# Binder edits at the interface with a ParB-like nuclease domain

The target is the ParB-like nuclease domain-containing protein from Solirubrobacterales bacterium.

Target sequence: MFSSFNARATGLPILDAQADFRRARRGHRAMRVARWFTRKRGCACPLTLTDSEAGNGGVTRLEVVPLDSIVGTVEPTAQFDASFRPASETLRWRWEQIALAHRKGHALPPIVVRKRPEGYYVVDGRHRVSVARALGHRDIDAWVTGRR

Starting minibinder sequence: NPFFKKKKMTKKQKKEMKEKAKVQRKLIKRLQKLLKKGKISKEEFKRLIKMVEELFEFFFYKFKDDIFS

A model of the two together, with the target as the first chain:
């Protein structure tokens, strides 16, 4: 069901960006509640690529990467949950500015990812991934490293 | 090439950016209250919200690469 991923509440980008963050936070809290009911414990964080040597491997290429194929981060983070929803109110100021830029049609820099057989791991651009997912985007521009 | 140096904010600049974002949110809340009280029209509200958005966009533009990471 994808009929309302980018629904706008007001048509005023700054207000809509604020609503985007509130909605993403609600989704994170709903996930926390669901995990409580299934007795799951610990961080509901993205996967971590623990054997990564940052920036090693092959030549970088610019690709369009499906957001659903981004499974984790190179270094551990508690800033986001496994679906890259913001886990803390401390992210609000930066996250809302990125969402505002998206809603105004500004081009954002490509993220940086490392490719593995199971999916992509974010090297740089965690906030951009989080916002793009929350806005219902299907993919994101990325520099892909470590392909061999 | 994304792996060469990226411009990053200092701790002082990050603190300043957070404070500017707080001011922006406070101004927006004040405008929303004025609209709810009938002190400004819907047209005035839209115009003022747009002004607040644009004013702070200029300030944040200098560090967009770090903000957008």
């Amino acid at each position: 069901m994808f009929s309302s991923f980018n629904a706008r509440a007001t048509g005023l980008p700054i207000l809509d960006a604020q609503a985007d963050f509130r909605r993403a936070r609600r989704g994170h809290r709903a996930m926390r509640v669901a995990r409580w009911f299934t007795r799951k414990r610990g961080c509901a964080c993205p996967l971590t690529l623990t054997d990564s040597e940052a920036g090693n491997g092959g030549v970088t290429r610019l690709e369009v990467v499906p957001l659903d194929s981004i499974v984790g981060t190179v270094e551990p983070t508690a800033q986001f949950d496994a679906s890259f929803r913001p886990a803390s109110e401390t992210l609000r100021w930066r996250w809302e500015q990125i969402a505002l830029a998206h809603r105004k049609g500004h081009a954002l820099p490509p993220i940086v990812v490392r490719k593995r057989p199971e999916g992509y791991y974010v090297v740089d651009g965690r906030h951009r991934v989080s916002v793009a997912r929350a806005l219902g985007h299907r993919d994101i521009d990325a520099w892909v490293t470590g392909r061999r | 090439n994304p792996f060469f140096k990226k411009k990053k904010m200092t701790k002082k600049q990050k603190k300043e950016m957070k404070e500017k974002a707080k001011v922006q949110r406070k101004l927006i809340k004040r405008l929303q209250k004025l609209l709810k009280k009938g002190k400004i029209s819907k047209e005035e509200f839209k115009r003022l919200i747009k002004m607040v958005e644009e004013l702070f966009e200029f300030f944040f533009y200098k560090f967009k690469d770090d903000i957008f990471s």

All structures and binding effects described here come from computation rather than measurement.

## The binder's helices against target Trp93, Ile14 and Lys104

The p.Lys14Ile/p.Ala21Asn mutant is predicted to associate with the target far more readily than the starting binder. Binder Lys14 sits near the like charge of target Arg94, whereas its isoleucine replacement rests on target Trp93. Further along helix 1, Asn21 covers that ring, which alanine only grazes, and hydrogen-bonds to target Glu96. Relieved repulsion and better packing may both contribute. This mutant becomes the parent, the design on which further edits are made.

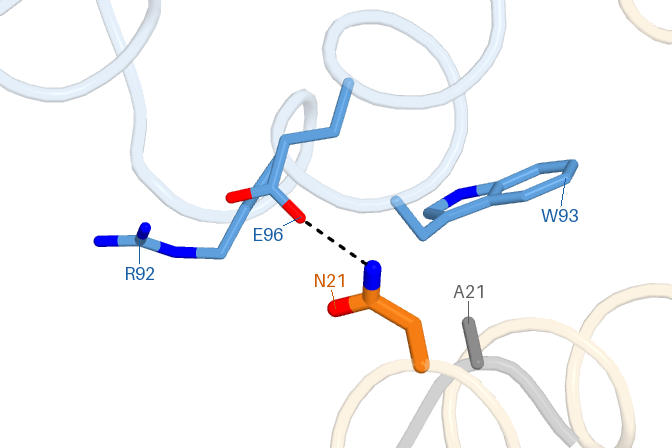
Close-up of p.Ala21Asn with target Arg92, Trp93 and Glu96, showing the old side chain in gray, the new in orange and target residues in blue. Each close-up shows one of several predicted models, with close polar atoms joined by dashes; the description keeps to bonds found in a majority of the models.

With p.Lys18Asn/p.Glu53Lys, the modelled complex is far less tight than the parent's. In the parent, binder Lys18 lies against target Trp93, and Glu53 of helix 2 forms a salt bridge with target Lys104. The mutant cannot be placed reliably, so repulsion from the reversed charge is only a plausible explanation.

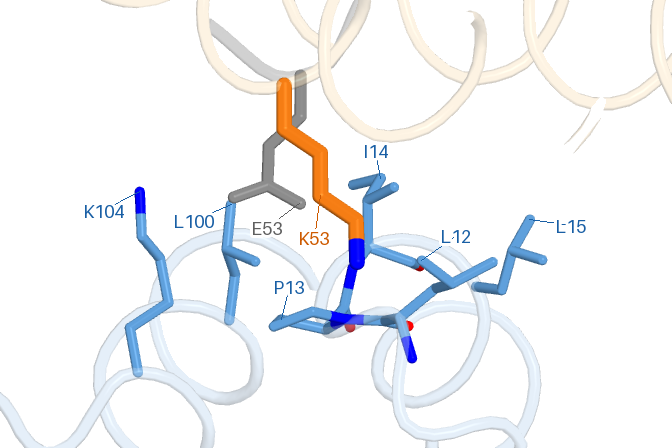
The p.Glu53Lys edit, overlaid on the parent's pose, with target Ile14, Leu100 and Lys104.

There is reason to expect that p.Gln24Leu/p.Phe60Tyr weakens binding relative to the parent. Binder Gln24 touches target Ile14, but leucine finds no lasting partner. The ring at binder position 60, now carrying a hydroxyl, moves from target Gln97 to Ala101 and His106. Binder Asn21 also loses its hydrogen bond, and either edit could be responsible.

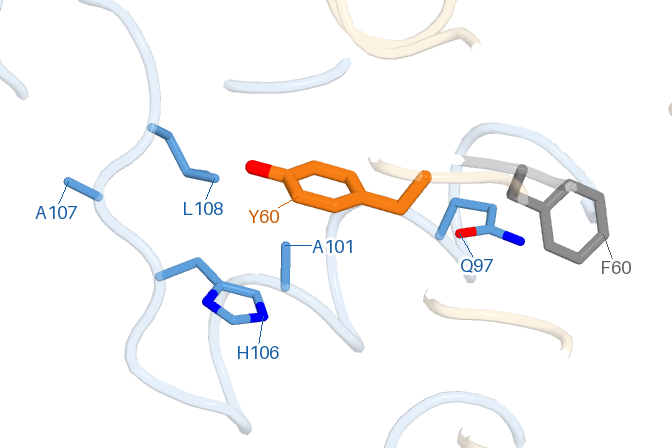
The p.Phe60Tyr edit among target Gln97, Ala101 and His106.

The p.Ile28Thr mutant is predicted to associate more readily than the parent and replaces it. On helix 1, threonine preserves isoleucine's packing against target Ile14 and Leu15 and adds a hydrogen bond to target Gln18. A branched side chain bearing a hydroxyl appears to suit this polar edge of a hydrophobic patch.

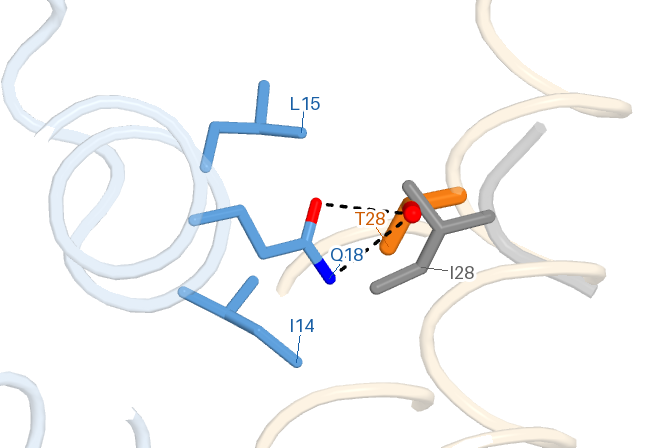
The p.Ile28Thr edit beside target Ile14, Leu15 and Gln18.

The complex carrying p.Glu53Ile is computed to hold together far less tightly than the parent's. Binder Glu53 lies along target Ile14, Leu100 and Lys104 and pairs with the lysine's charge, whereas isoleucine reaches only target Ile14. This single edit suggests that hydrophobic packing cannot replace glutamate's reach and charge.

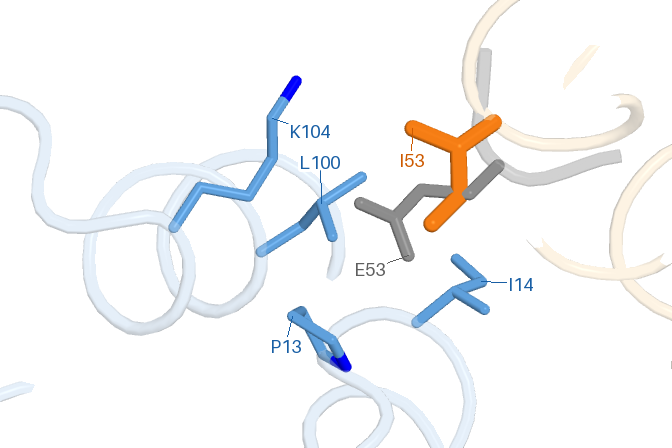
The p.Glu53Ile edit with target Pro13, Ile14, Leu100 and Lys104.

The edits p.Lys6Glu/p.Glu57Asp are expected to make binding weaker than the parent's. In the binder's N-terminal loop, Lys6 pairs with target Asp124, while glutamate, sharing that residue's charge, makes no stable contact. Binder Asp57 retains the salt bridge to target Lys104. The loop edit therefore looks the likelier cause, although it is not tested alone.

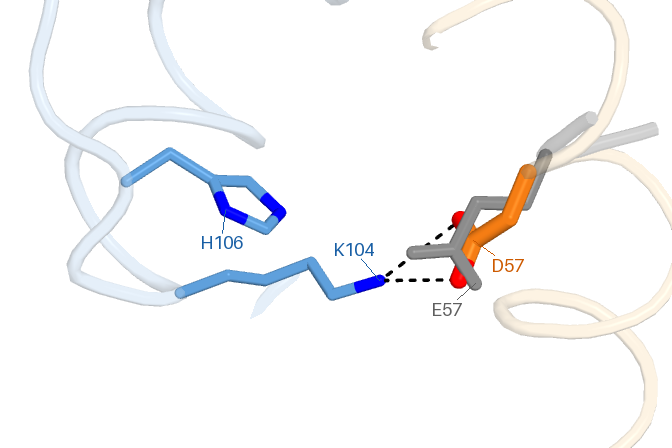
The p.Glu57Asp edit near target Lys104 and His106.

## The binder's C-terminus and the target helix around Arg94

The p.Glu57Asn/p.Ile67Arg mutant associates less readily than the parent in the prediction. Neutral Asn57 gives up the binder's ion pair from that position to target Lys104. Binder residue 67 loses its backbone hydrogen bond to target Arg94, and the arginine instead pairs with target Glu75 while lying against the positive target Arg126. The binder shifts, and its Glu54 takes over from Glu53 at target Lys104, apparently without making up the loss.

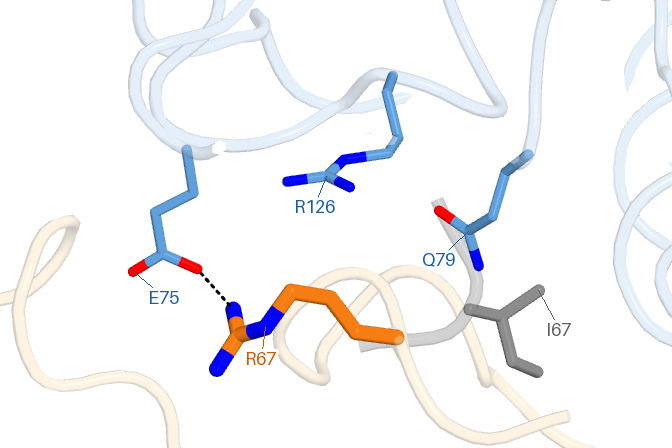
The p.Ile67Arg edit, with the parent overlaid on the new pose, near target Glu75, Gln79 and Arg126.

With p.Asn21Ser, the modelled complex is about as tight as the parent's, and the parent is retained. Serine still contacts target Trp93 but lacks asparagine's hydrogen bond to target Glu96. Binder Arg25 now forms a salt bridge with that glutamate, which may compensate.

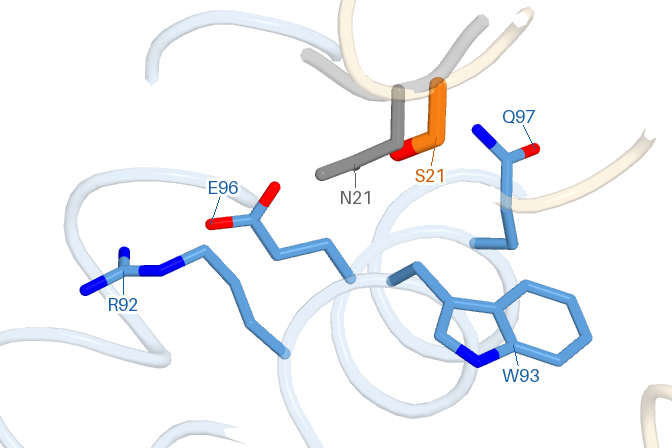
The p.Asn21Ser edit beside target Trp93, Glu96 and Gln97.

There is reason to expect that p.Phe60Tyr/p.Ile67Lys weakens binding compared with the parent. Tyrosine again leaves target Gln97 for Ala101 and His106. Binder Lys67 hardly reaches target Arg94, and the backbone hydrogen bond is gone. A positive residue may be poorly suited beside that arginine, though the two edits cannot be separated here.

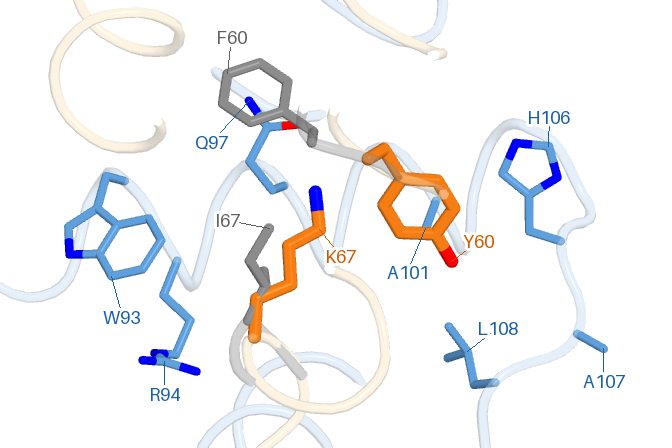
The p.Phe60Tyr/p.Ile67Lys edits with target Arg94, Gln97, Ala101 and His106.

The p.Asn21Gln/p.Phe68Tyr mutant is predicted to associate about as readily as the parent and is not kept. The longer binder Gln21 hydrogen-bonds to the backbone of target Trp93 in place of target Glu96. Binder Tyr68 occupies the same hydrophobic site as phenylalanine, formed by target Ile98, Ala101, Leu108 and Pro109, which seems to tolerate the hydroxyl.

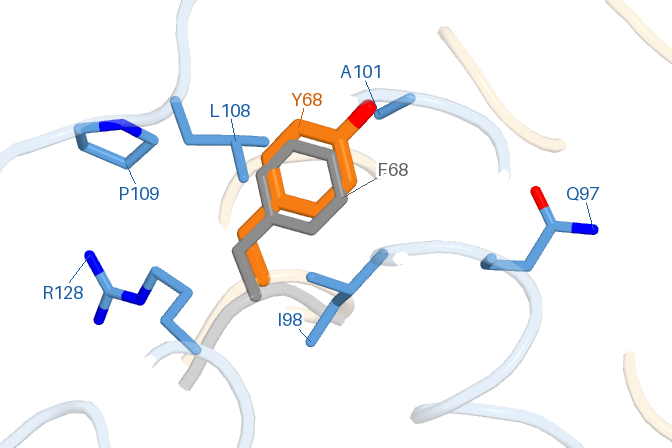
The p.Phe68Tyr edit among target Ile98, Ala101, Leu108 and Pro109.

The complex carrying p.Arg25Lys/p.Ser69Ala is computed to be far less tight than the parent's. In the parent, binder Arg25 rests against target Gln18 and Arg92. The binder's terminal Ser69 hydrogen-bonds to target Arg94 and makes backbone bonds with target Gly125, Arg126 and His127. No dependable arrangement emerges for the mutant, so contacts cannot show why such conservative edits cost so much.

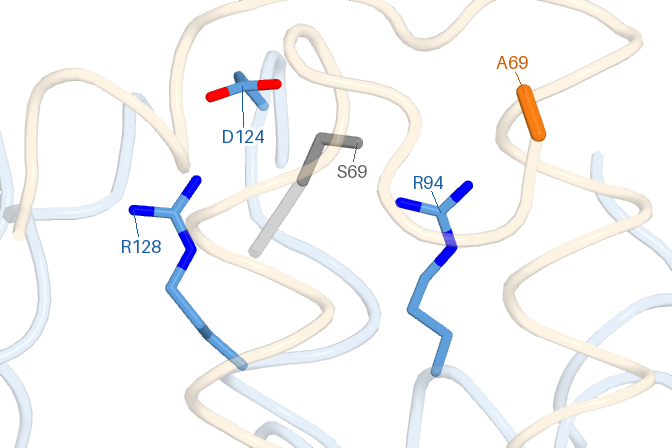
The p.Ser69Ala edit, overlaid on the parent's pose, with target Arg94, Asp124 and Arg128.

## Helix 2, the N-terminal loop and the interface rim

The edits p.Phe45Ser/p.Glu53Trp are expected to make binding far weaker than the parent's. Binder Phe45 covers target Leu12 and Leu15, which the small, polar serine does not. Binder Trp53 touches target Ile14 and Lys104 but cannot form glutamate's salt bridge. Lost hydrophobic cover and lost charge pairing probably both matter.

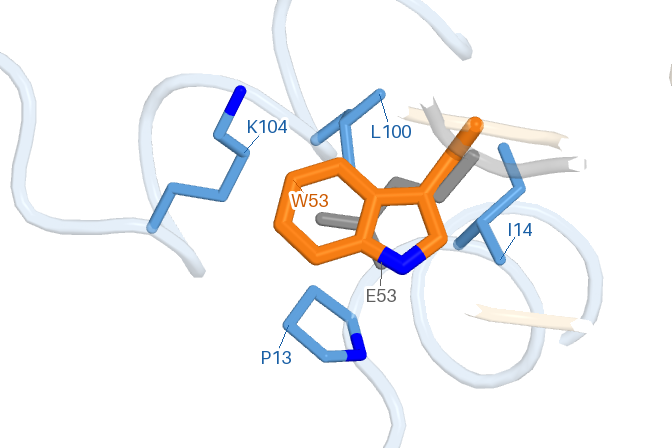
The p.Glu53Trp edit near target Ile14, Leu100 and Lys104.

The p.Glu57Asp/p.Phe68Tyr mutant is predicted to associate more readily than the parent, and both edits are carried forward. The shorter binder Asp57 loses the salt bridge and only brushes target Lys104. Binder Tyr68 keeps the hydrophobic site and the backbone hydrogen bond to target Arg128, though it no longer packs against that arginine. These contacts do not explain the gain, and neither edit improved the prediction in its earlier pairing.

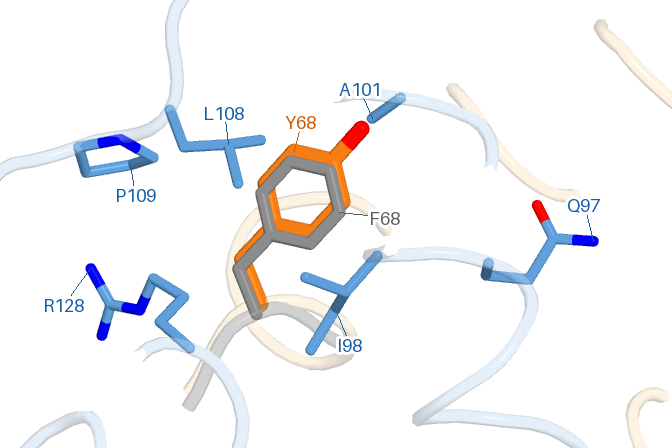
The p.Phe68Tyr edit with target Ile98, Leu108, Pro109 and Arg128.

With p.Met9Leu, the modelled complex is about as tight as that of the new parent, which stays in place. Both side chains extend from the binder's loop onto target Trp93, suggesting that either hydrophobic residue serves.

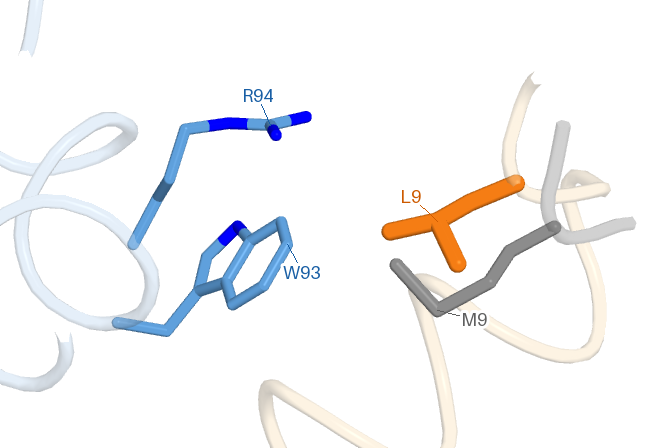
The p.Met9Leu edit beside target Trp93 and Arg94.

There is reason to expect that p.Glu53Asp/p.Tyr68Leu weakens binding greatly relative to the parent. Binder Asp53 keeps the salt bridge to target Lys104 but loses the hydrogen bond that glutamate makes in this parent to the backbone of target Ile14. Binder Leu68 stays in the hydrophobic site without reaching target Ala101. Both replacements may be too small for their positions.

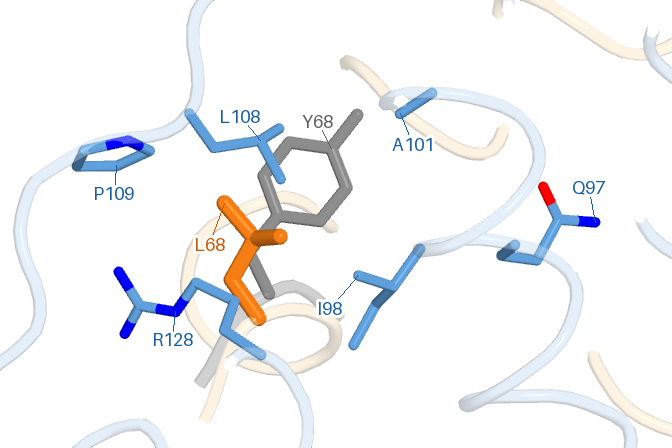
The p.Tyr68Leu edit among target Ile98, Ala101, Leu108 and Pro109.

The p.Lys6Arg/p.Glu53Asp mutant is predicted to associate less readily than the parent. Binder Lys6 has no persistent partner in this parent, and arginine gains a salt bridge to target Asp124, albeit near the like charge of target Arg128. Binder Asp53 still pairs with target Lys104 but withdraws from target Ile14 and Leu100, suggesting that charge alone is insufficient.

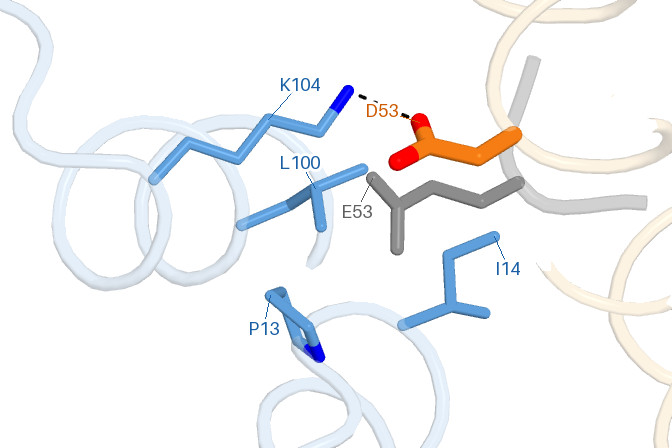
The p.Glu53Asp edit with target Ile14, Leu100 and Lys104.

The complex carrying p.Phe3Trp/p.Glu53Asp is computed to be less tight than the parent's. In the binder's loop, the larger Trp3 keeps contact with target Val112 and adds target Thr145. Binder Asp53 again retains only its salt bridge. The shortened acid recurs in unfavorable mutants, which makes it the likely cause, although it is never tested alone.

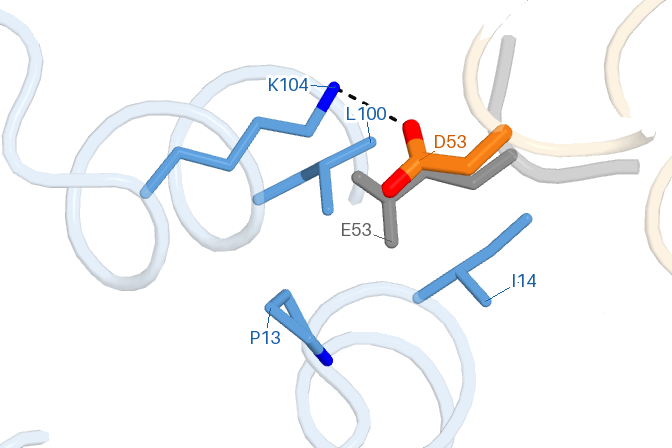
The p.Glu53Asp edit beside target Pro13, Ile14, Leu100 and Lys104.

The edits p.Arg25His/p.Phe60Ile are expected to leave binding about where the parent has it, and they are not kept. Binder His25 removes a like charge beside target Arg92 and hydrogen-bonds to target Glu96, while binder Ile60 preserves the packing against target Gln97. Binder Glu53 loses its hydrogen bond to the target backbone, so gains and losses may cancel.

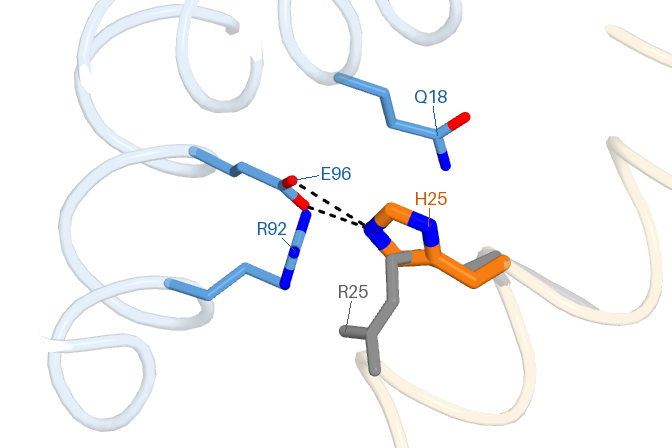
The p.Arg25His edit near target Gln18, Arg92 and Glu96.

## The interface as a whole

The best design carries p.Lys14Ile/p.Ala21Asn/p.Ile28Thr/p.Glu57Asp/p.Phe68Tyr. Its interface is modelled with confidence, and it is predicted to bind far better than the starting binder.

Final sequence: NPFFKKKKMTKKQIKEMKEKNKVQRKLTKRLQKLLKKGKISKEEFKRLIKMVEELFDFFFYKFKDDIYS

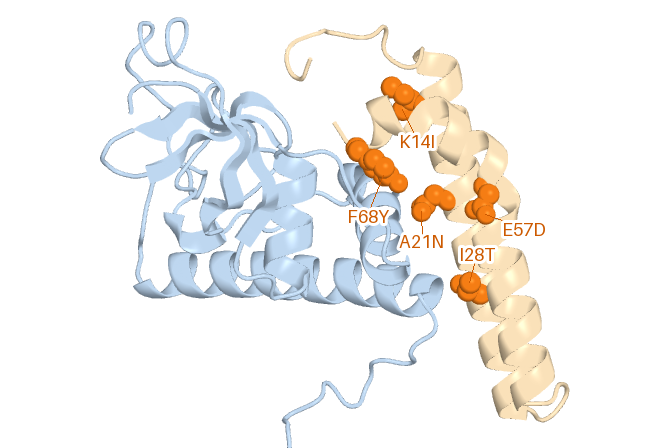
The whole final complex, with the target in pale blue, the binder in pale orange and side chains that differ from the start as orange spheres.

The predictions favor a binder that surrounds target Trp93, with hydrophobic residues at binder positions 9, 14 and 17 and a neutral polar residue at 21. They also favor covering target Leu12, Ile14 and Leu15 with binder Phe45, Ile49 and Thr28, whose hydroxyl reaches target Gln18. Binder position 53 appears the most demanding: glutamate spans target Ile14 and Leu100 and pairs with target Lys104, and every mutant that replaces it fares worse. At the binder's C-terminus, an aromatic ring at 68 is favored for the site between target Ile98, Ala101, Leu108 and Pro109, together with the neighboring backbone hydrogen bonds.

The remaining cautions rest on paired edits and are less certain. In the binder, the predictions disfavor a positive residue at 14 or 67 near target Arg94, an acid at 6 near target Asp124, tyrosine at 60, serine at 45 and the combination p.Arg25Lys/p.Ser69Ala.